Fitting a nanobody to the ubiquitin-like domain of DNA damage-inducible protein 1

This site on the ubiquitin-like domain of Kluyveromyces lactis DNA damage-inducible protein 1 posed a mixed chemical problem. Leucines and aromatic rings lay among charged side chains and exposed backbone, so a binder had to cover greasy surface without stranding polar groups. All structures and binding effects described here were computed, and none was measured in a laboratory.

Target sequence: MNITVTYEHSDDVLGPFELSEDMSLIDLFALIDFKEESQIIFHNMKQLDTKNTNITLKEAGLQNHDMLLIKPKNPAS

Starting nanobody: QVQLQESGGGLVQAGGSLRLSCAASGRIDSRYTMGWFRQAPGTEREFVAAIILSSGSTYYADSVKGRFTISIDKAKNTVYLQMNSLKPEDTAVYYCAAWGRTSSGSNTIYWGQGTQVTVSS

Modelled complex:
Amino acid sequence: MNITVTYEHSDDVLGPFELSEDMSLIDLFALIDFKEESQIIFHNMKQLDTKNTNITLKEAGLQNHDMLLIKPKNPAS
Amino acid sequence: QVQLQESGGGLVQAGGSLRLSCAASGRIDSRYTMGWFRQAPGTEREFVAAIILSSGSTYYADSVKGRFTISIDKAKNTVYLQMNSLKPEDTAVYYCAAWGRTSSGSNTIYWGQGTQVTVSS
């Protein structure tokens, strides 16, 4: 499964990563440097559920050629 | 600000070995992940390997598992890619990358200029 990542306010794209669909969500978050305590992550303009990270990329609903968007939690304040 | 300088590329026979180096200048610390991507002519850039500086955890593309090893010398701010059992399919420009949060809290991605690896049959 091919995944790319963008950060809000960045013109650059991280990846592509060719990953197993059986990879855990927690391992993906470590690889792409996602910090749930300070950031929000989106898939298909919908906030990705981060309450259970023991699920696979497939179980999280990620698909081939998906782009993930990472935003900070606090810019709205 | 971080600058990345790759070295160690070259021409090697199939079955041979090379070690790539990526020296990071500027402010880099345990908040970063460093890794390698590669791109052959007429193909999309692909992930090769990464190391998370804070934990030492490593990730590899399936095509290089068991043949390539990523490591870090934190004192030198240098990441290495040891490439063994090289195949013609490994021929590409290899790019070092570093990603993480800056001291200001922004996320960023740094790329090196690339180093050519050519594996002859």

Residues are numbered sequentially along each chain, not by an antibody scheme. Every replacement was made in the binder, on the best design so far, and the residues it is said to touch belong to the target.

1. Arg31 in CDR1 went to Lys, and Ile52 in CDR2 to Trp. The arginine had grazed the target's Asp33, while the isoleucine rested on its helical Ala30. If tested, this pair was expected to come out behind the starting design. Lys31 found no steady partner, but Trp52 touched Ala30 and Leu31 and hydrogen-bonded to the Ala30 backbone. These added contacts did not explain the loss.

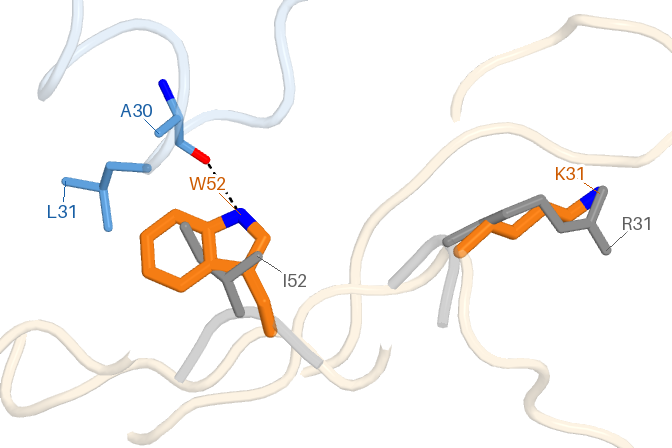
Ile52 to Trp and Arg31 to Lys near the target's Ala30 and Leu31, with old side chains gray, new ones orange and target residues blue. Dashes in these pictures mark polar contacts in a single prediction; a bond that most other predictions lack is treated as absent in the text.

2. In CDR3, Asn107 went to Tyr and Ile109 to Phe. The asparagine had touched the target's Tyr7 and hydrogen-bonded to Gln39, and the isoleucine had nestled against Tyr7, Asp12, Val13 and Leu14. Against the starting design, the pair likely lost heavily on binding. No reliable bound arrangement emerged, perhaps because the rings needed too much room.

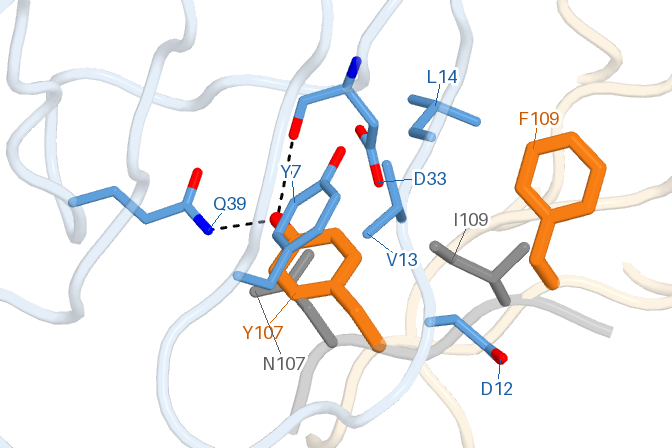
Asn107 to Tyr and Ile109 to Phe beside the target's Tyr7, Leu14 and Gln39.

3. Ile52 went to Val and Tyr59 to Arg, both in CDR2. They had covered the target's helix, Ile52 at Ala30 and Tyr59 at Asp27 and Leu31. The variant's predicted grip was far looser than before, and its placement was uncertain. Arginine might have paired with Asp27, but the replacements together probably gave up too much hydrophobic cover.

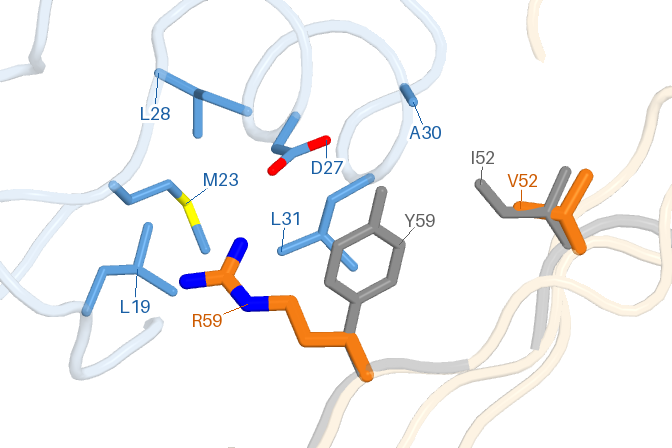
Tyr59 to Arg and Ile52 to Val, overlaid on the earlier design's pose near the target's Asp27, Ala30 and Leu31.

4. Ile52 and Ile109 both went to Met. The first had touched the target's Ala30, the second Tyr7 and the loop from Asp12 to Leu14. This variant was predicted to finish far behind the starting design, with no dependable docking position. Methionine is also greasy, so its flexible, unbranched shape may have been the difficulty.

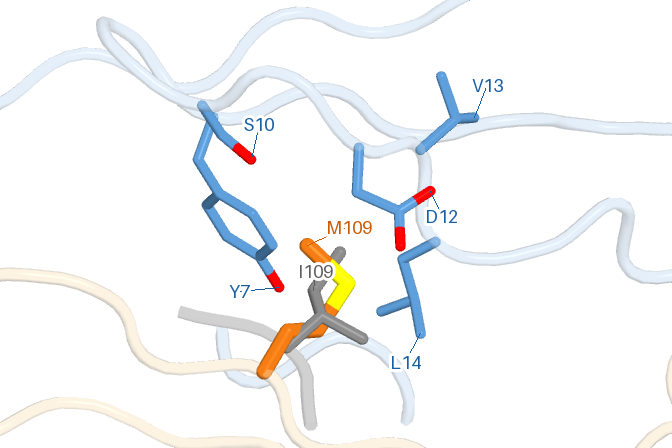
Ile109 to Met beside the target's Tyr7, Asp12, Val13 and Leu14.

5. In CDR3, Ser106 went to Ile and Ile109 to His. The serine had no steady partner, whereas Ile109 lay against the target's Tyr7 and Asp12 to Leu14. Against the starting design, the pair likely lost on binding. Ile106 made no lasting contact, and His109 kept only Asp12 and Val13, suggesting that a polar ring covered this patch poorly. The binder's Glu46 also approached the target's like-charged Glu18.

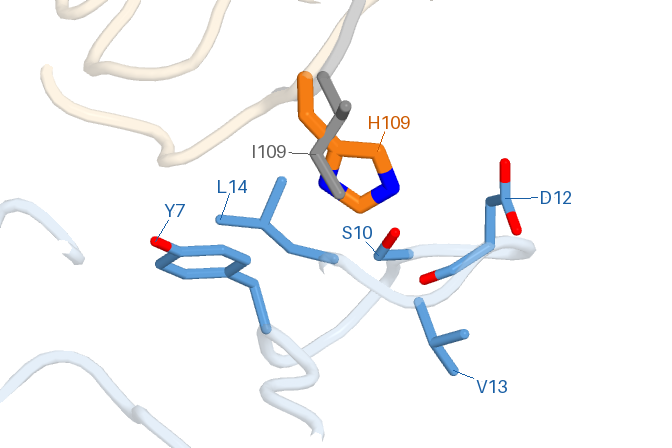
Ile109 to His near the target's Tyr7, Asp12, Val13 and Leu14.

6. Asn107 went to Arg and Ile109 to Asp. Both had touched the target's Tyr7, with Asn107 also bonding to Gln39 and Ile109 lining the Asp12 to Leu14 loop. The modelled grip was much looser than before, and no trustworthy pose was found. Asp109 would plausibly have put a negative charge beside both Asp12 and greasy Leu14.

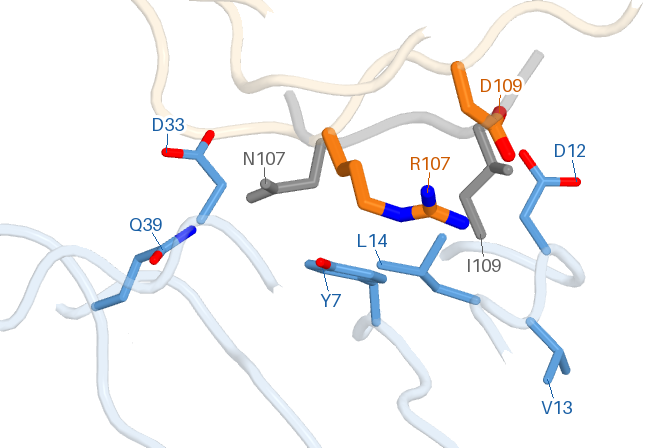
Asn107 to Arg and Ile109 to Asp among the target's Tyr7, Asp12, Leu14 and Asp33.

7. Arg31 went to Ser, and Thr108 in CDR3 to Tyr. Arg31 had only brushed the target's Asp33, and Thr108 had no regular contact. If tested, the pair was expected to come out level with the starting design, which was retained. Neither new residue engaged the target, consistent with peripheral positions, although the binder's Arg101 gained contacts with Asp33 and Lys35.

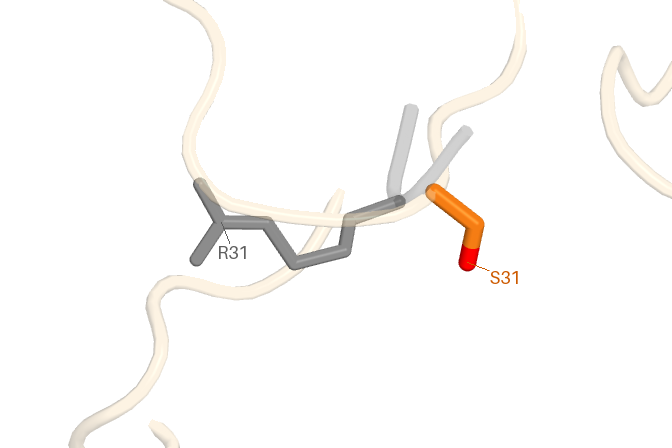
Arg31 to Ser, with no target residue near enough to draw.

8. Ser106 went to Ile and Asn107 to Gly. The serine had lacked a partner, while the asparagine touched the target's Tyr7 and hydrogen-bonded to Gln39. Against the starting design, the pair likely won on binding, and it became the best design so far. Ile106 now leaned on Pro72, Gly107 only skimmed Tyr7 and Gln39, and the binder's Trp99 reached Ile32. Since Ile106 had found no partner in trial 5, glycine may have let CDR3 settle differently, repaying the lost hydrogen bond.

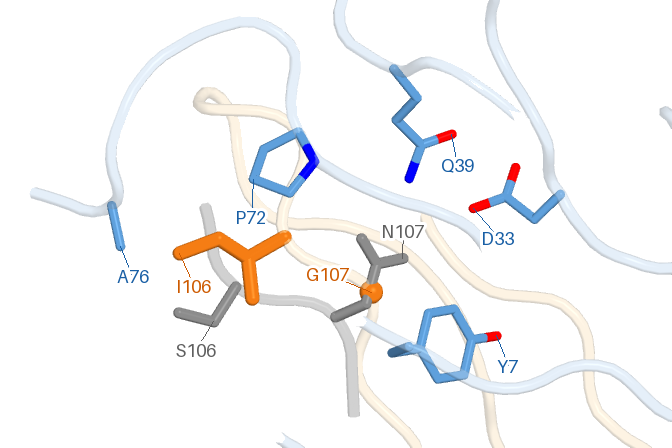
Asn107 to Gly and Ser106 to Ile near the target's Tyr7, Gln39 and Pro72.

9. Arg31 went to Asn and Tyr59 to Phe. In the best design so far, Arg31 grazed the target's Asp33 and Tyr59 rested on Leu31. The variant's predicted grip was tighter than before, and both replacements were carried forward. Asn31 remained marginal, while Phe59 touched Asp27 as well as Leu31. Shedding the hydroxyl may have seated the ring better on the helix, though neither replacement was tried alone.

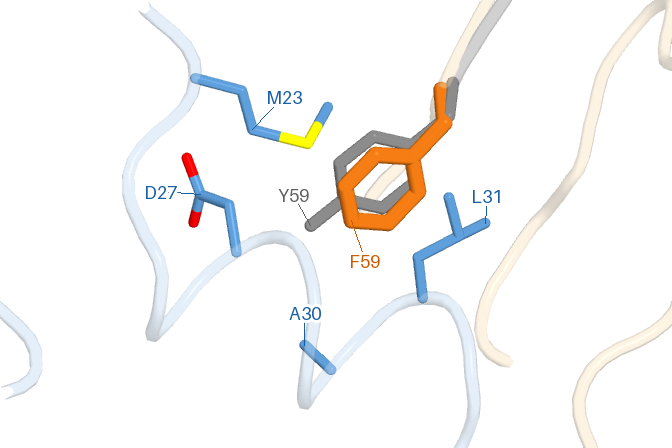
Tyr59 to Phe beside the target's Met23, Asp27, Ala30 and Leu31.

10. Phe59 went back to Tyr, and Ile109 to His. Phe59 had touched the target's Asp27 and Leu31, and Ile109 its Tyr7 and Asp12 to Leu14. This pair was expected to come out far behind the best design so far. Tyr59 lost Asp27, His109 lost Val13 and Leu14, and the binder's framework Phe47 slipped off Leu31. Packing apparently thinned on both the helix and the loop.

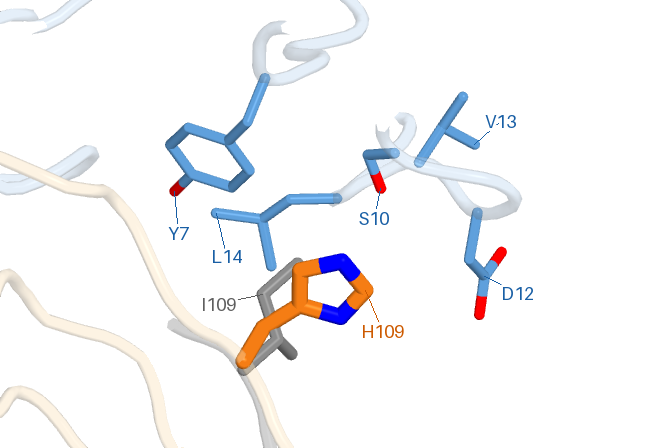
Ile109 to His against the target's Tyr7 and Asp12 to Leu14 loop.

11. In CDR3, Arg101 went to Thr and Ser104 to Ile. Arg101 had formed a salt bridge and a backbone hydrogen bond with the target's Asp33, while touching Gln39 and the like-charged Lys35. Ser104 had skimmed Ser38, Pro72 and Asn74. Against the best design so far, the pair likely tied on binding and was not kept. Thr101 hydrogen-bonded to Asp33, and Ile104 stayed peripheral. New hydrogen bonding and relief from repulsion may have offset the lost salt bridge.

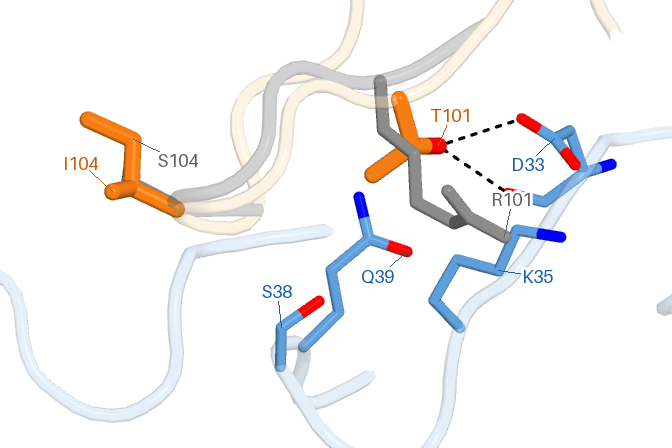
Arg101 to Thr and Ser104 to Ile near the target's Asp33, Lys35, Ser38 and Gln39.

12. Ile52 went to Lys and Phe59 to Trp. Ile52 had covered the target's Ala30, and Phe59 its Asp27 and Leu31. The computed grip was looser than before. Trp59 touched Ala30 and Leu31, while Lys52 formed a salt bridge with Asp33 near the positive Lys35. The binder's Arg101 lost its own bridge to Asp33, so lysine seemed merely to take over an existing interaction.

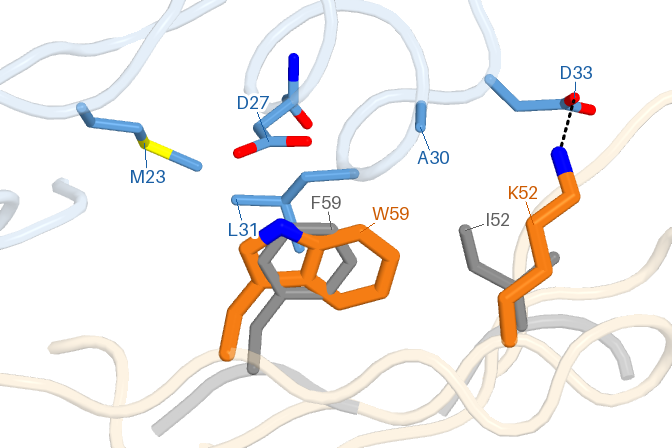
Phe59 to Trp and Ile52 to Lys near the target's Asp27, Ala30, Leu31 and Asp33.

13. Ile52 went to Leu, and Gly105 in CDR3 to Arg. Ile52 had touched the target's Ala30, and the glycine backbone had hydrogen-bonded to Gln39. If tested, the pair was expected to trail the best design so far. Leu52 kept Ala30, but Arg105 found no stable contact. The binder's Trp99 lost Phe17 and its Arg101 lost the Asp33 salt bridge, suggesting that CDR3 had shifted.

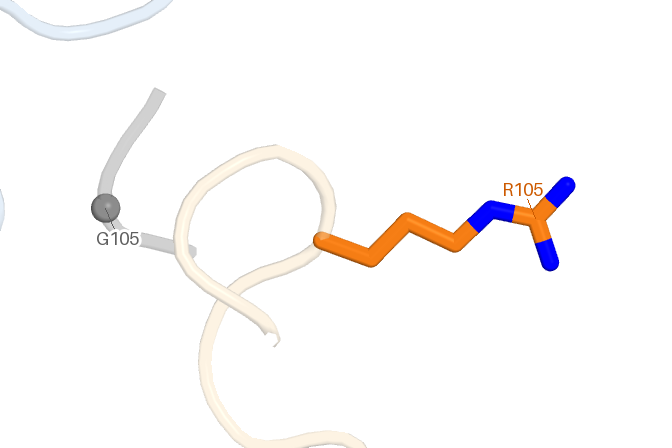
Gly105 to Arg, with the old binder overlaid on the new pose and no target residue close enough to show.

14. Ile52 went to Leu, and Trp99 in CDR3 to Tyr. Ile52 had rested on the target's Ala30, while Trp99 spanned Leu14, Phe17 and Ile32 and hydrogen-bonded to the Leu31 backbone. Against the best design so far, the pair likely lost on binding. Leu52 again held Ala30. Tyr99 kept the hydrogen bond and touched Asp33 but missed Phe17, so its smaller ring may have covered the hydrophobic surface less well.

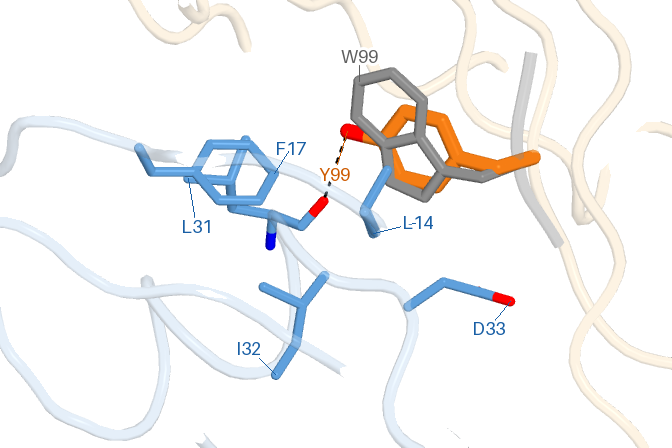
Trp99 to Tyr among the target's Leu14, Phe17, Leu31, Ile32 and Asp33.

15. Gly107 went to Arg and Ile109 to Ala. Gly107 had lightly touched the target's Tyr7 and Gln39, and Ile109 had covered Tyr7 and Asp12 to Leu14. The predicted grip was far looser than before. Arg107 touched Tyr7 and gained a salt bridge with Asp33, but Ala109 reached only Asp12, and the binder's Trp99 lost Ile32. The new charge pair apparently could not repay the missing hydrophobic contact.

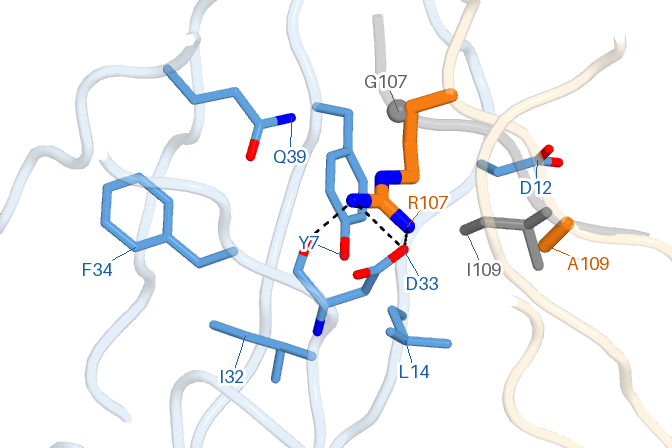
Gly107 to Arg and Ile109 to Ala near the target's Tyr7, Asp12, Leu14 and Asp33.

16. Phe59 went to Trp and Arg101 to Asp. Phe59 had touched the target's Asp27 and Leu31, and Arg101 had paired with Asp33 beside Lys35. This variant was expected to come out behind the best design so far. Trp59 added Met23, while Asp101 hydrogen-bonded to Ser38 but formed no salt bridge with Lys35. An acid near Asp33 may have been costly, though Trp59 could have shared the blame.

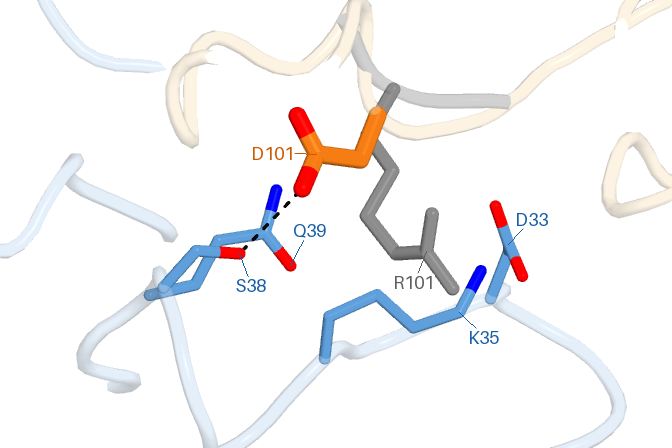
Arg101 to Asp beside the target's Asp33, Lys35, Ser38 and Gln39.

17. Ile52 went to Phe and Gly107 to Asp. Ile52 had lain on the target's Ala30, and Gly107 had brushed Tyr7 and Gln39. Against the best design so far, the pair likely lost badly on binding. Phe52 kept Ala30, and Asp107 touched Tyr7 and hydrogen-bonded to Gln39, much as the original asparagine had. However, the binder's Arg101 lost its hold on Asp33, perhaps because the loop was displaced.

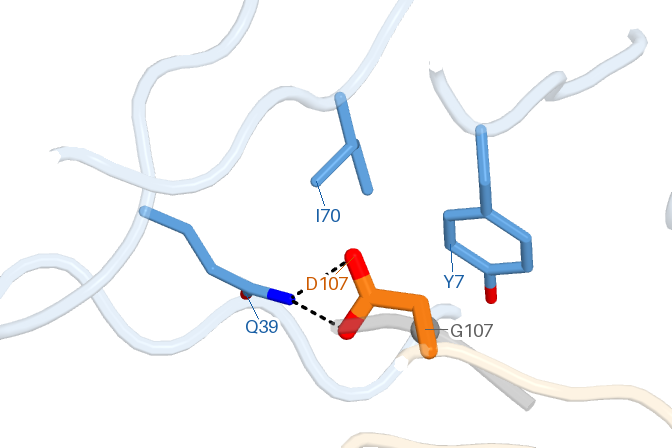
Gly107 to Asp near the target's Tyr7, Gln39 and Ile70.

18. Thr108 and Ile109 both went to Leu. The threonine had no steady partner, and the isoleucine had covered the target's Tyr7, Asp12, Val13 and Leu14. The variant's modelled grip was tighter than before, and both replacements were kept. Leu109 preserved those contacts and Leu108 grazed Tyr7, while the binder's Arg101 lost its backbone hydrogen bond to Asp33. Differently placed branching may have fitted better, but the contacts alone did not account for the gain.

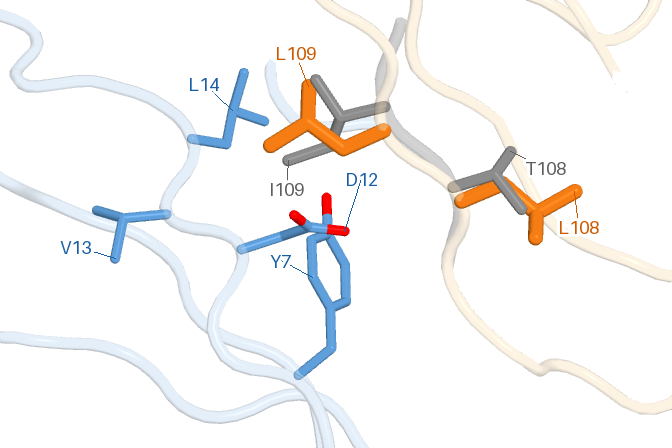
Ile109 to Leu and Thr108 to Leu beside the target's Tyr7, Asp12, Val13 and Leu14.

The design from trial 18 was the best overall, carrying Asn31, Phe59, Ile106, Gly107, Leu108 and Leu109. It was predicted to bind far better than the start, with a confidently modelled interface.

Final nanobody: QVQLQESGGGLVQAGGSLRLSCAASGRIDSNYTMGWFRQAPGTEREFVAAIILSSGSTFYADSVKGRFTISIDKAKNTVYLQMNSLKPEDTAVYYCAAWGRTSSGIGLLYWGQGTQVTVSS

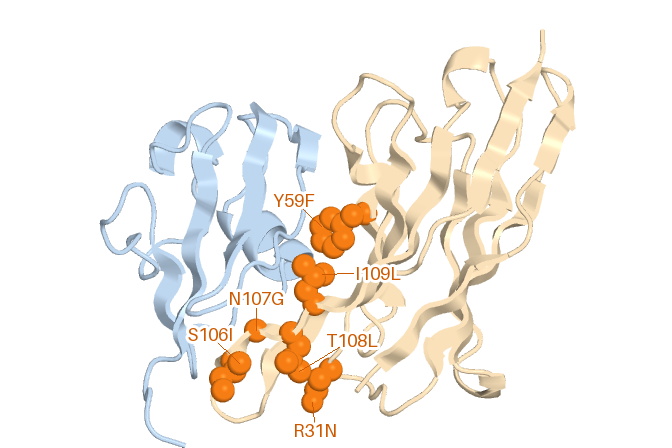
The whole final complex, with the target pale blue, the binder pale orange and side chains that differ from the start as orange spheres.

For this target, the predictions favored close hydrophobic cover edged with hydrogen bonds. The binder's framework supplied a base that was never varied: Phe37 and Phe47 lay on the target's Phe17 and its surroundings, while Arg45 and Phe47 bonded to exposed target backbone. In CDR3, the preferred residues were a broad tryptophan at 99, spanning the target's Leu14, Phe17 and Ile32, and a branched aliphatic side chain at 109, against Tyr7 and the Asp12 to Leu14 loop. Glycine was favored at binder positions 105 and 107. Position 101 accommodated arginine or threonine as a partner for the target's Asp33. On the target's helix, the best combination was the binder's Ile52 over Ala30 and Phe59 over Asp27, Ala30 and Leu31.

The predictions disfavored designs with aromatic, polar, tiny or unbranched side chains at binder position 109, charges at 105 or 107, an acid at 101, tryptophan or arginine at 59, or any of the replacements tried for Ile52. Extra salt bridges to the target's Asp33 brought no predicted gain when other contacts gave way. Because replacements always came in pairs, these preferences remained inferences about each position.